# Mutating a minibinder against the Acinetobacter baumannii replication initiation protein

The target is the replication initiation protein of Acinetobacter baumannii.

Target sequence: MINRLYENLPKKPYCTSDFFGLKIRDKKQAIRHSHIQINHPNFKRYIVIDADYPGAATAWRYDFDDNIPVPNLIVVNPENTHCHFYYELEAPVSFTESSSKRAQEFYNSVSKKLTEVLKGDSKYVGLIAKNPAHEKWIVEVPR

Starting minibinder: MSEKEILEIVDKILEQIENDELDLKFNKKAVKVLKKEAPDSDLGKVVIQLLKNLIELEENGEDSEETKQNIKQFAKAVKEHGPDAKSALFTNI

Structure prediction before any mutation:
């Protein structure tokens, strides 16, 4: 999955390793940063949920409702146990001006529902996410 | 410097991208004004980064529609979230 995620990155994604230095770099350089733009601006393939509470990476399996879809990746900050849940779509949703609004609304509705059931941050817009390829994070591939 | 005035700079960023007409002089001046008049504003800091991204794009001579769309996407999110833009764009550490 991480190789596929790399292939799907924008050519020059936003990236940062701190909150004050938002950079645009080619993806070969950008992948070295702790936080990266995950989706192409016009073709979204990933839904990312920001869970900024302790123990989030285990809570989805054991402490919440049984109806939670299994994430494709969980990217965990080992220092505070917050995480990003990654869901990969089978096909990207186009967000160009000429694209189907129904598909965009479905993408947004699914993202909102996943945020609700995972008790994620409702203000998170999903543009910059914890980079699964960065050594700072613990990456889990749940079954 | 008020949050409304900072968001007016975001409108100028969006206008530059939509018209495909980057204004390097405006962008450099806006960075200086924000650093002087809003140095401790989280919103101001985010907008400075967007302006620097436009300045870098113009100075490097990069003609990347994808990069312009990236900056546009981020600027729209800043406009939508106002003073909450930093927390909305970035995860908590």
């Amino acid at each position: 999955m991480i190789n596929r995620l790399y292939e799907n990155l924008p050519k020059k994604p936003y990236c940062t390793s701190d909150f004050f230095g938002l950079k645009i770099r080619d993806k070969k350089q950008a992948i070295r940063h702790s936080h990266i733009q995950i989706n192409h601006p016009n073709f979204k393939r990933y839904i990312v949920i920001d869970a900024d509470y302790p123990g989030a990476a285990t809570a989805w399996r054991y402490d919440f409702d049984d109806n939670i879809p299994v994430p494709n990746l969980i990217v965990v900050n080992p220092e505070n146990t917050h995480c990003h849940f990654y869901y990969e779509l089978e096909a990207p949703v186009s967000f160009t001006e000429s694209s189907s609004k129904r598909a965009q609304e479905f993408y947004n509705s699914v993202s909102k529902k996943l945020t609700e059931v995972l008790k994620g941050d409702s203000k998170y817009v999903g543009l910059i996410a914890k980079n699964p390829a960065h050594e700072k994070w613990i990456v889990e591939v749940p079954r | 410097m008020s949050e409304k005035e900072i968001l007016e700079i975001v409108d100028k960023i969006l206008e530059q991208i939509e018209n495909d007409e980057l204004d390097l002089k405006f962008n450099k001046k806006a960075v200086k004004v924000l650093k002087k008049e809003a140095p401790d504003s989280d919103l101001g800091k985010v907008v400075i980064q967007l302006l620097k991204n436009l300045i870098e794009l113009e100075e490097n001579g990069e003609d990347s529609e994808e990069t312009k769309q990236n900056i546009k996407q981020f600027a729209k999110a800043v406009k939508e979230h106002g003073p909450d833009a930093k927390s909305a764009l970035f995860t908590n550490i």

All structures and outcomes here are computed predictions, and none is a laboratory measurement.

## Aspartate in place of Gln49

The starting binder is the first parent, the design against which mutations are judged. What does aspartate in place of its Gln49, in helix 3, do?

Result: The prediction is about level, and the parent stays. Both side chains lie against target Leu22 and hydrogen-bond to its backbone. Aspartate also touches target Gly21, while binder Asn53 stops packing on target Tyr14. Keeping the Leu22 contacts may be why the shorter, charged residue is tolerated.

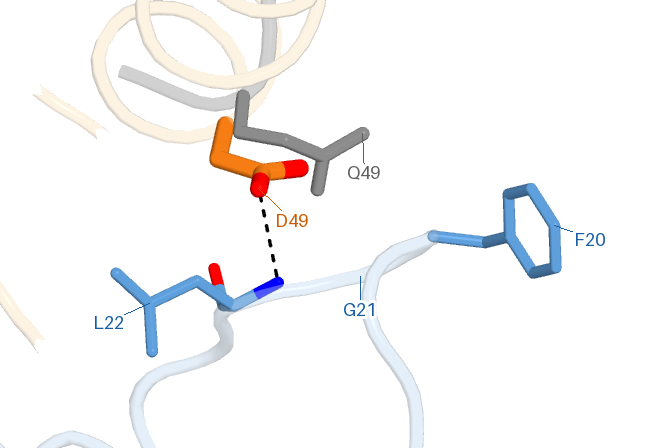
Aspartate in place of Gln49, with the old side chain gray, the new one orange, and target Phe20, Gly21 and Leu22 blue. Throughout, dashed lines are the polar contacts of just the one model drawn; the text counts only contacts that most of the models share.

## Lysine in place of Asn70, glycine in place of Ala88

How does the binder fare with lysine in place of Asn70 in helix 4 and glycine in place of Ala88 in helix 5?

Result: It falls far behind in the prediction, with no reliable binding arrangement. In the parent, Asn70 hydrogen-bonds to target Gln37 and the Lys12 backbone and rests on Tyr14 and Pro41. Binder Ala88 pairs backbones with target Val125. Lysine may be too long, and glycine may loosen the helix, but their effects cannot be separated.

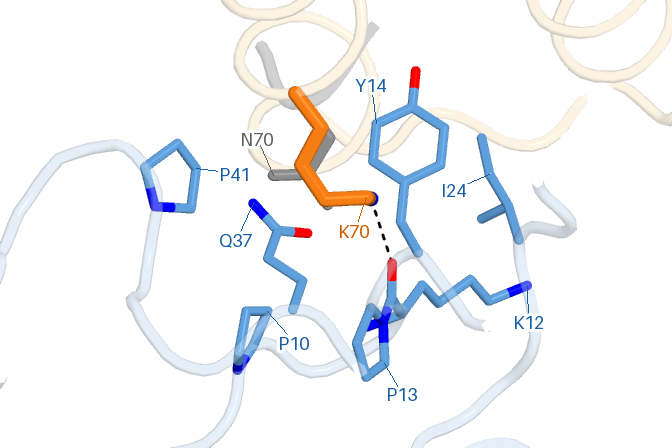
Lysine in place of Asn70, with target Lys12, Tyr14, Gln37 and Pro41.

## Valine in place of Lys45, leucine in place of Ile71

What comes of valine in place of Lys45 in helix 3, together with leucine in place of Ile71 in helix 4?

Result: Predicted binding hardly changes, so neither is kept. Lysine only grazes target Phe20, whereas valine packs against Phe19 and Phe20. Leucine meets target Ile24 as isoleucine does. Binder Asn53 loses its hold on target Tyr14, which may offset the added hydrophobic contact.

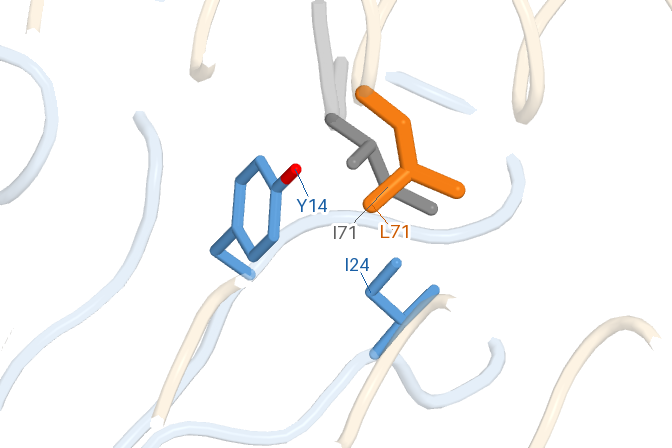
Leucine in place of Ile71, with target Tyr14 and Ile24.

## Arginine in place of Lys86, alanine in place of Leu89

How does helix 5 respond to arginine in place of Lys86 and alanine in place of Leu89?

Result: The design is predicted to bind more weakly, and its placement is uncertain. In the parent, Lys86 brushes target Phe19 and Phe20, and Leu89 brushes target Val125, Leu127 and Ile128. Such light contacts do not explain the loss, although leucine might support the binder's own shape.

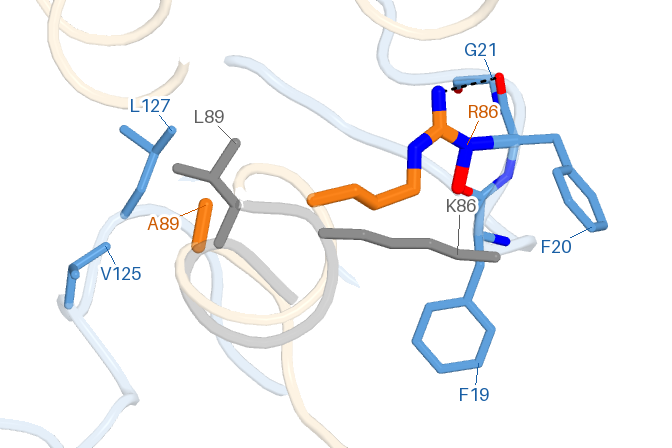
Alanine in place of Leu89 and arginine in place of Lys86, with target Phe19, Phe20, Val125 and Leu127.

## Glycine in place of Thr91, glutamine in place of Ile93

What happens when the binder's C-terminal tail carries glycine in place of Thr91 and glutamine in place of Ile93?

Result: This design is predicted to bind more tightly and becomes the parent. Glycine gives up threonine's hydrogen bond to target Asp50 and its packing on His84. Position 93 leaves target Phe19, and its backbone bonds to target Asn77 and Lys130 instead of Asn77 and Asn80.

Elsewhere, binder Asp42 and Lys86 settle against target Phe20 and Phe19 respectively, and binder Asn53 bonds to the target's Leu22 backbone. A more flexible, polar tail may let the helices seat better, though the credit belongs to the pair.

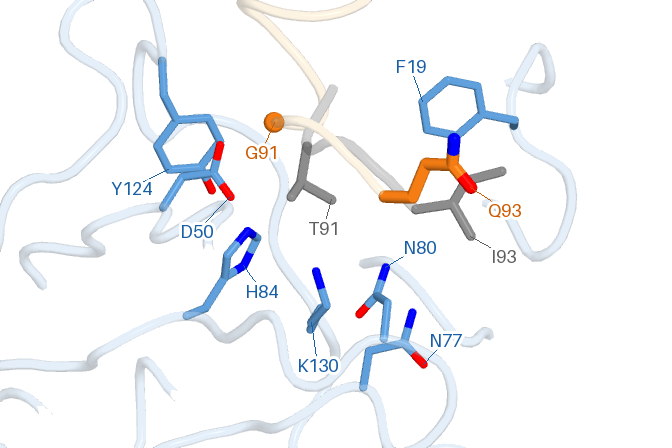
Glutamine in place of Ile93 and glycine in place of Thr91, with target Asp50, Asn77, His84 and Lys130.

## Isoleucine in place of Leu50

What is the effect of isoleucine in place of Leu50, in helix 3?

Result: The design comes out behind in the prediction. Leucine lightly touches target Tyr14 and Leu22, while isoleucine makes no lasting contact, and binder Phe74 slips off target Gln37. Isoleucine branches closer to the backbone, which may disturb packing between the binder's helices.

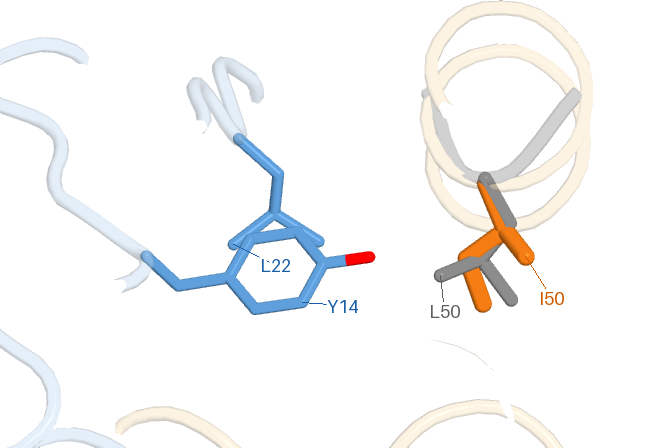
Isoleucine in place of Leu50, with target Tyr14 and Leu22.

## Arginine in place of Asn70

How does helix 4 take to arginine in place of Asn70?

Result: Weaker binding is predicted. Arginine keeps asparagine's contacts with target Lys12, Tyr14, Gln37 and Pro41, and binder Gln73 gains a bond to Gln37. However, binder Glu66 loses target Pro10, His40 and Pro41. The long side chain seems to be accommodated at its neighbor's expense.

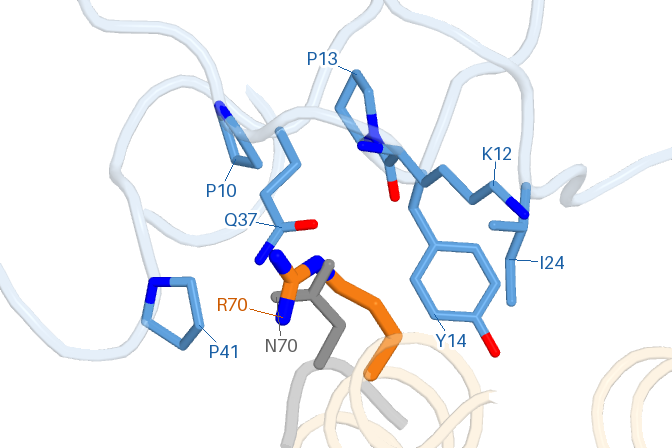
Arginine in place of Asn70, with target Pro10, Lys12, Tyr14, Gln37 and Pro41.

## Valine in place of Ala77, isoleucine in place of Ala88

What follows from valine in place of Ala77 in helix 4 and isoleucine in place of Ala88 in helix 5?

Result: The pair is predicted to bind much more weakly. Ala77 grazes target Val125 and Leu127, and valine grazes only Val125. Ile88 keeps the backbone bond to target Val125 and adds packing on it and Lys123. Yet binder Asn53 loses target Tyr14, and binder Gln73 loses target Pro41. Extra bulk at this end may tilt the binder away from those contacts.

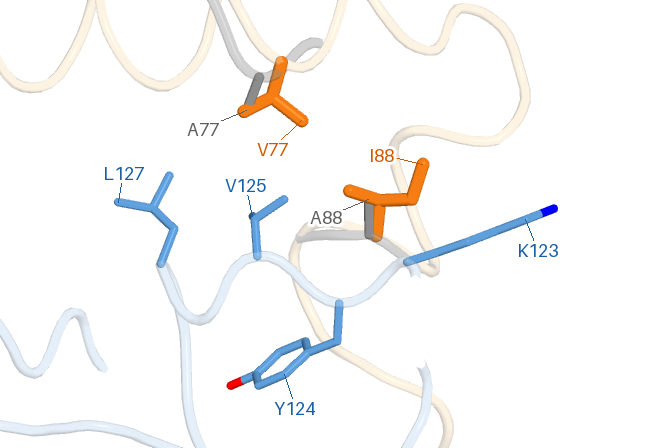
Isoleucine in place of Ala88 and valine in place of Ala77, with target Lys123, Val125 and Leu127.

## Phenylalanine in place of Leu50, arginine in place of Glu66

Where do phenylalanine in place of Leu50 in helix 3 and arginine in place of Glu66 in helix 4 leave the design?

Result: It lands far behind in the prediction, without a dependable position on the target. The parent's Glu66 packs on target Pro10, Lys11 and Pro41 and hydrogen-bonds to His40 and the Lys11 and Lys12 backbone. Arginine cannot accept hydrogen bonds as glutamate does, and it brings positive charge toward lysines. Phenylalanine may also crowd Leu50's place beside target Tyr14 and Leu22, so either mutation could be responsible.

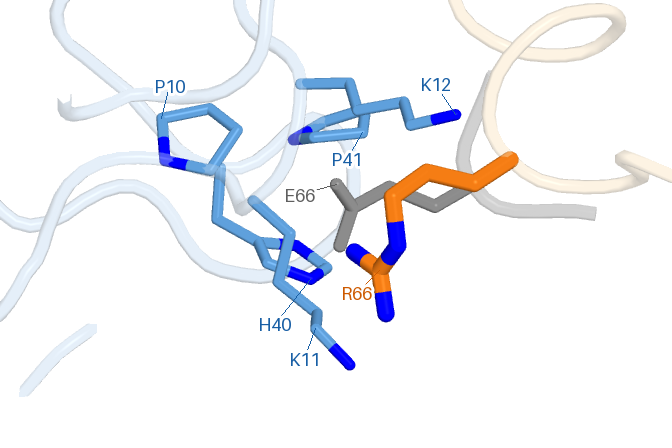
Arginine in place of Glu66, with target Pro10, Lys11, Lys12, His40 and Pro41.

## Isoleucine in place of Phe74

What does isoleucine in place of Phe74, in helix 4, do to binding?

Result: The binder is predicted to bind more weakly. The ring spans target Tyr14, Leu22, Gln37, Leu127 and Ile128, whereas isoleucine misses Leu22 and Gln37. This broad, largely hydrophobic patch appears to need the ring's reach.

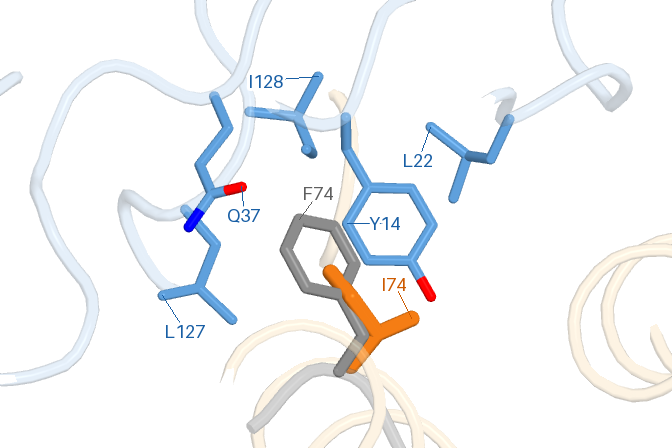
Isoleucine in place of Phe74, with target Tyr14, Leu22, Gln37, Leu127 and Ile128.

## Aspartate in place of Glu18

What changes with aspartate in place of Glu18, in helix 1?

Result: The prediction is essentially unchanged, and the parent stays. Neither residue touches the target consistently, and the charge is the same.

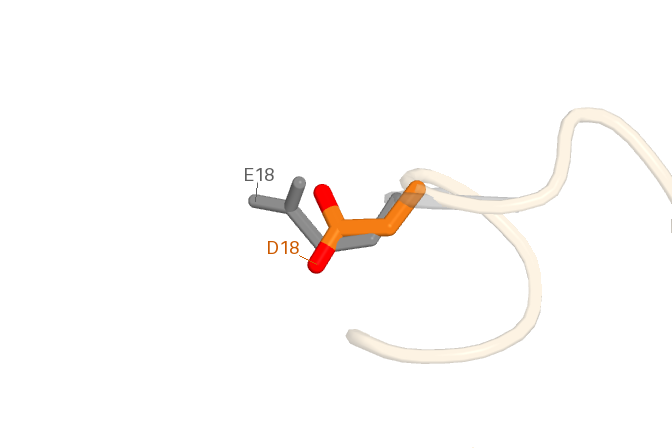
Aspartate in place of Glu18, with no target residue near enough to be drawn.

## Leucine in place of Glu56, asparagine in place of Gln73

How do leucine in place of Glu56 in helix 3 and asparagine in place of Gln73 in helix 4 compare with the parent?

Result: Together they come out behind in the prediction. Uncharged leucine forfeits glutamate's salt bridge to target Arg25. The shorter asparagine trades packing on target Pro41 and Leu127 for a hydrogen bond to the Pro41 backbone. Either loss could account for the decline.

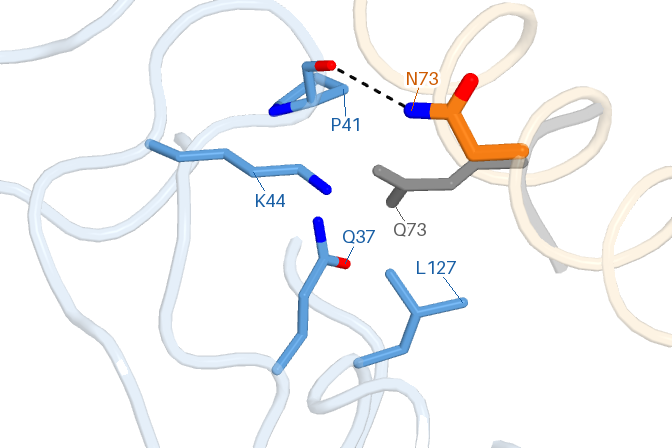
Asparagine in place of Gln73, with target Gln37, Pro41 and Leu127.

## Serine in place of Asn70

What does serine in place of Asn70, in helix 4, bring?

Result: The design is predicted to bind much more tightly and becomes the parent. Serine retains the packing on target Tyr14 and the hydrogen bond to Gln37, while giving up Pro41 and the Lys12 backbone. Binder Glu66 now also packs on target His40. Since arginine and the lysine-containing pair both fall behind, the likely explanation is a cramped site where a small polar residue lets the helix sit comfortably.

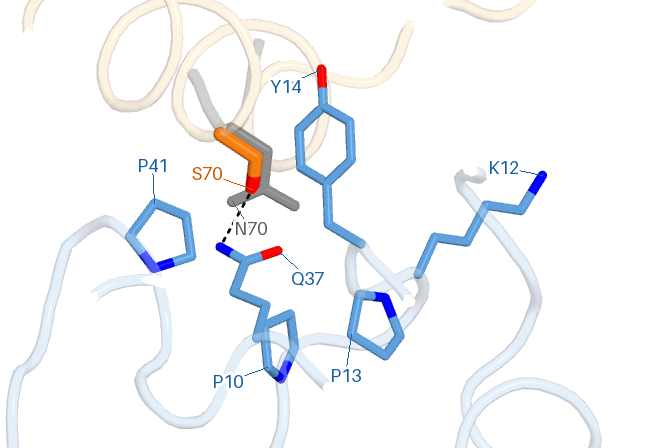
Serine in place of Asn70, with target Lys12, Tyr14, Gln37 and Pro41.

## Valine in place of Leu89

How does valine in place of Leu89, in helix 5, turn out?

Result: It trails the parent in the prediction. Leucine only skims the target around Leu22 and Tyr124 to Ile128, while valine packs on Leu127 and Ile128 and pairs backbones with Ile128. Binder Asn53, however, loses its bond to the target's Leu22 backbone. As with the earlier alanine, a smaller residue may shift how helix 5 sits.

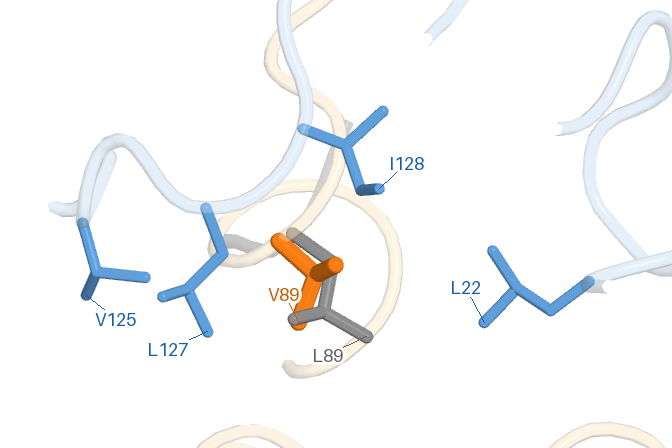
Valine in place of Leu89, with target Leu22, Val125, Leu127 and Ile128.

## Tryptophan in place of Asp42

What is the outcome of tryptophan in place of Asp42, in helix 3?

Result: Much weaker binding is predicted. Tryptophan lies against target Phe20, as aspartate does, and adds a bond to the Phe19 backbone. Other contacts rearrange: binder Asn53 stops packing on target Tyr14, binder Asp84 loses its salt bridge to target Lys123, and binder Lys86 leaves Phe20. The large ring probably displaces the binder.

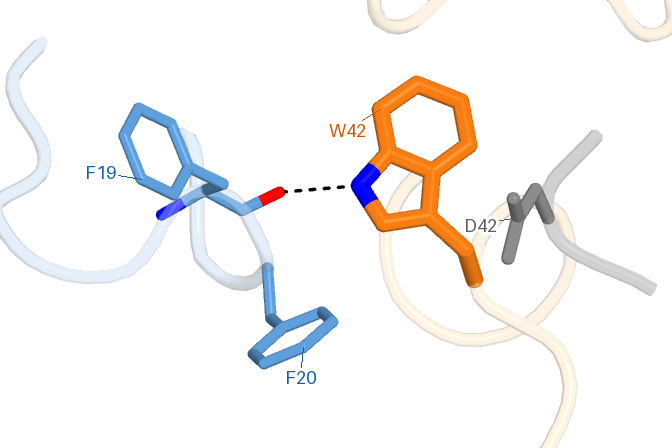
Tryptophan in place of Asp42, with target Phe19 and Phe20.

## Aspartate in place of Glu62, lysine in place of Ser87

What results from aspartate in place of Glu62, in the loop before helix 4, and lysine in place of Ser87, in helix 5?

Result: The design draws level in the prediction and is not kept. Aspartate preserves the salt bridge to target Lys12. Where serine grazes target Tyr124, lysine forms salt bridges with target Asp50, Asp52 and Asp121. The cost of pulling these charges out of water may cancel their attraction.

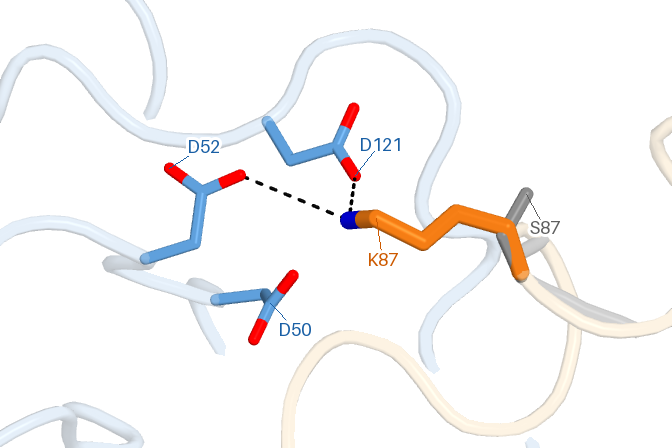
Lysine in place of Ser87, with target Asp50, Asp52 and Asp121.

## Lysine in place of Ser87

What does lysine in place of Ser87 do alone?

Result: Predicted binding is about the same, and the parent stays. Lysine now only brushes target Asp52, Asp121 and Tyr124, suggesting that its salt bridges form unreliably.

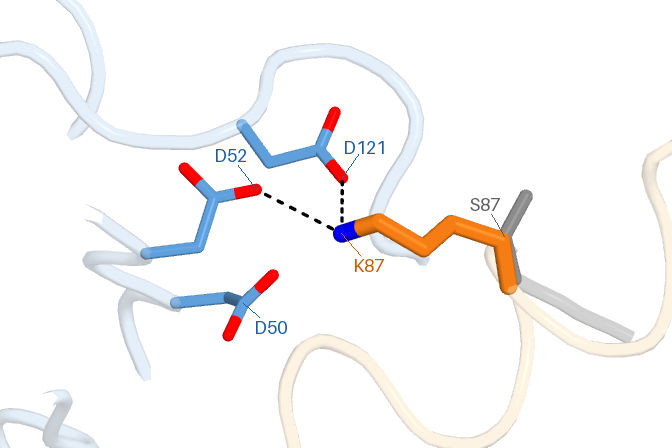
Lysine in place of Ser87, with target Asp50, Asp52 and Asp121.

## What the predictions favor

The best design carries serine in place of Asn70, glycine in place of Thr91 and glutamine in place of Ile93. It is predicted to bind much more tightly than the starting binder, with a confidently modelled interface.

Final minibinder: MSEKEILEIVDKILEQIENDELDLKFNKKAVKVLKKEAPDSDLGKVVIQLLKNLIELEENGEDSEETKQSIKQFAKAVKEHGPDAKSALFGNQ

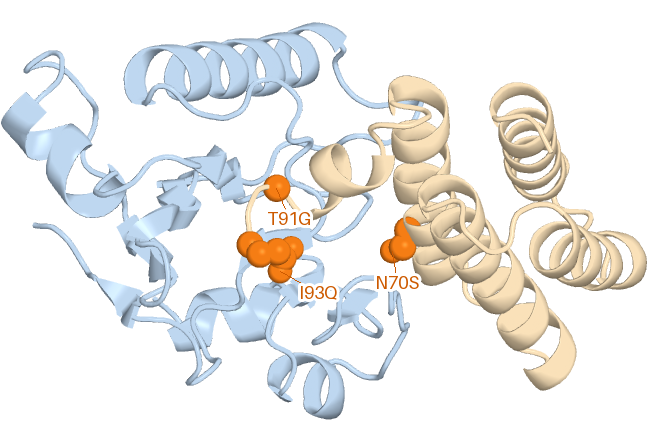
The whole final complex, with the target pale blue, the binder pale orange and the side chains that differ from the start as orange spheres.

The predictions favor an interface built around binder helix 4. Position 70 suits a small polar side chain that bonds to target Gln37, and position 74 suits an aromatic ring over target Tyr14, Leu127 and Ile128. Glutamate at 66 engages the target's Lys11 and Lys12 backbone and His40. In helix 3, Asn53 bonds to target Tyr14 and the Leu22 backbone, and its contacts erode in several designs that fall behind. Leucine is preferred at binder positions 50 and 89, and the tail does better with Gly91 and Gln93 together.

The predictions argue against long positive side chains at binder position 70, a bulky ring at 42, and enlarging Ala77 and Ala88 together. Added hydrophobic contact at 45 and added charge at 87 show no benefit. This target appears to reward side chains that fit while leaving the surrounding contacts in place.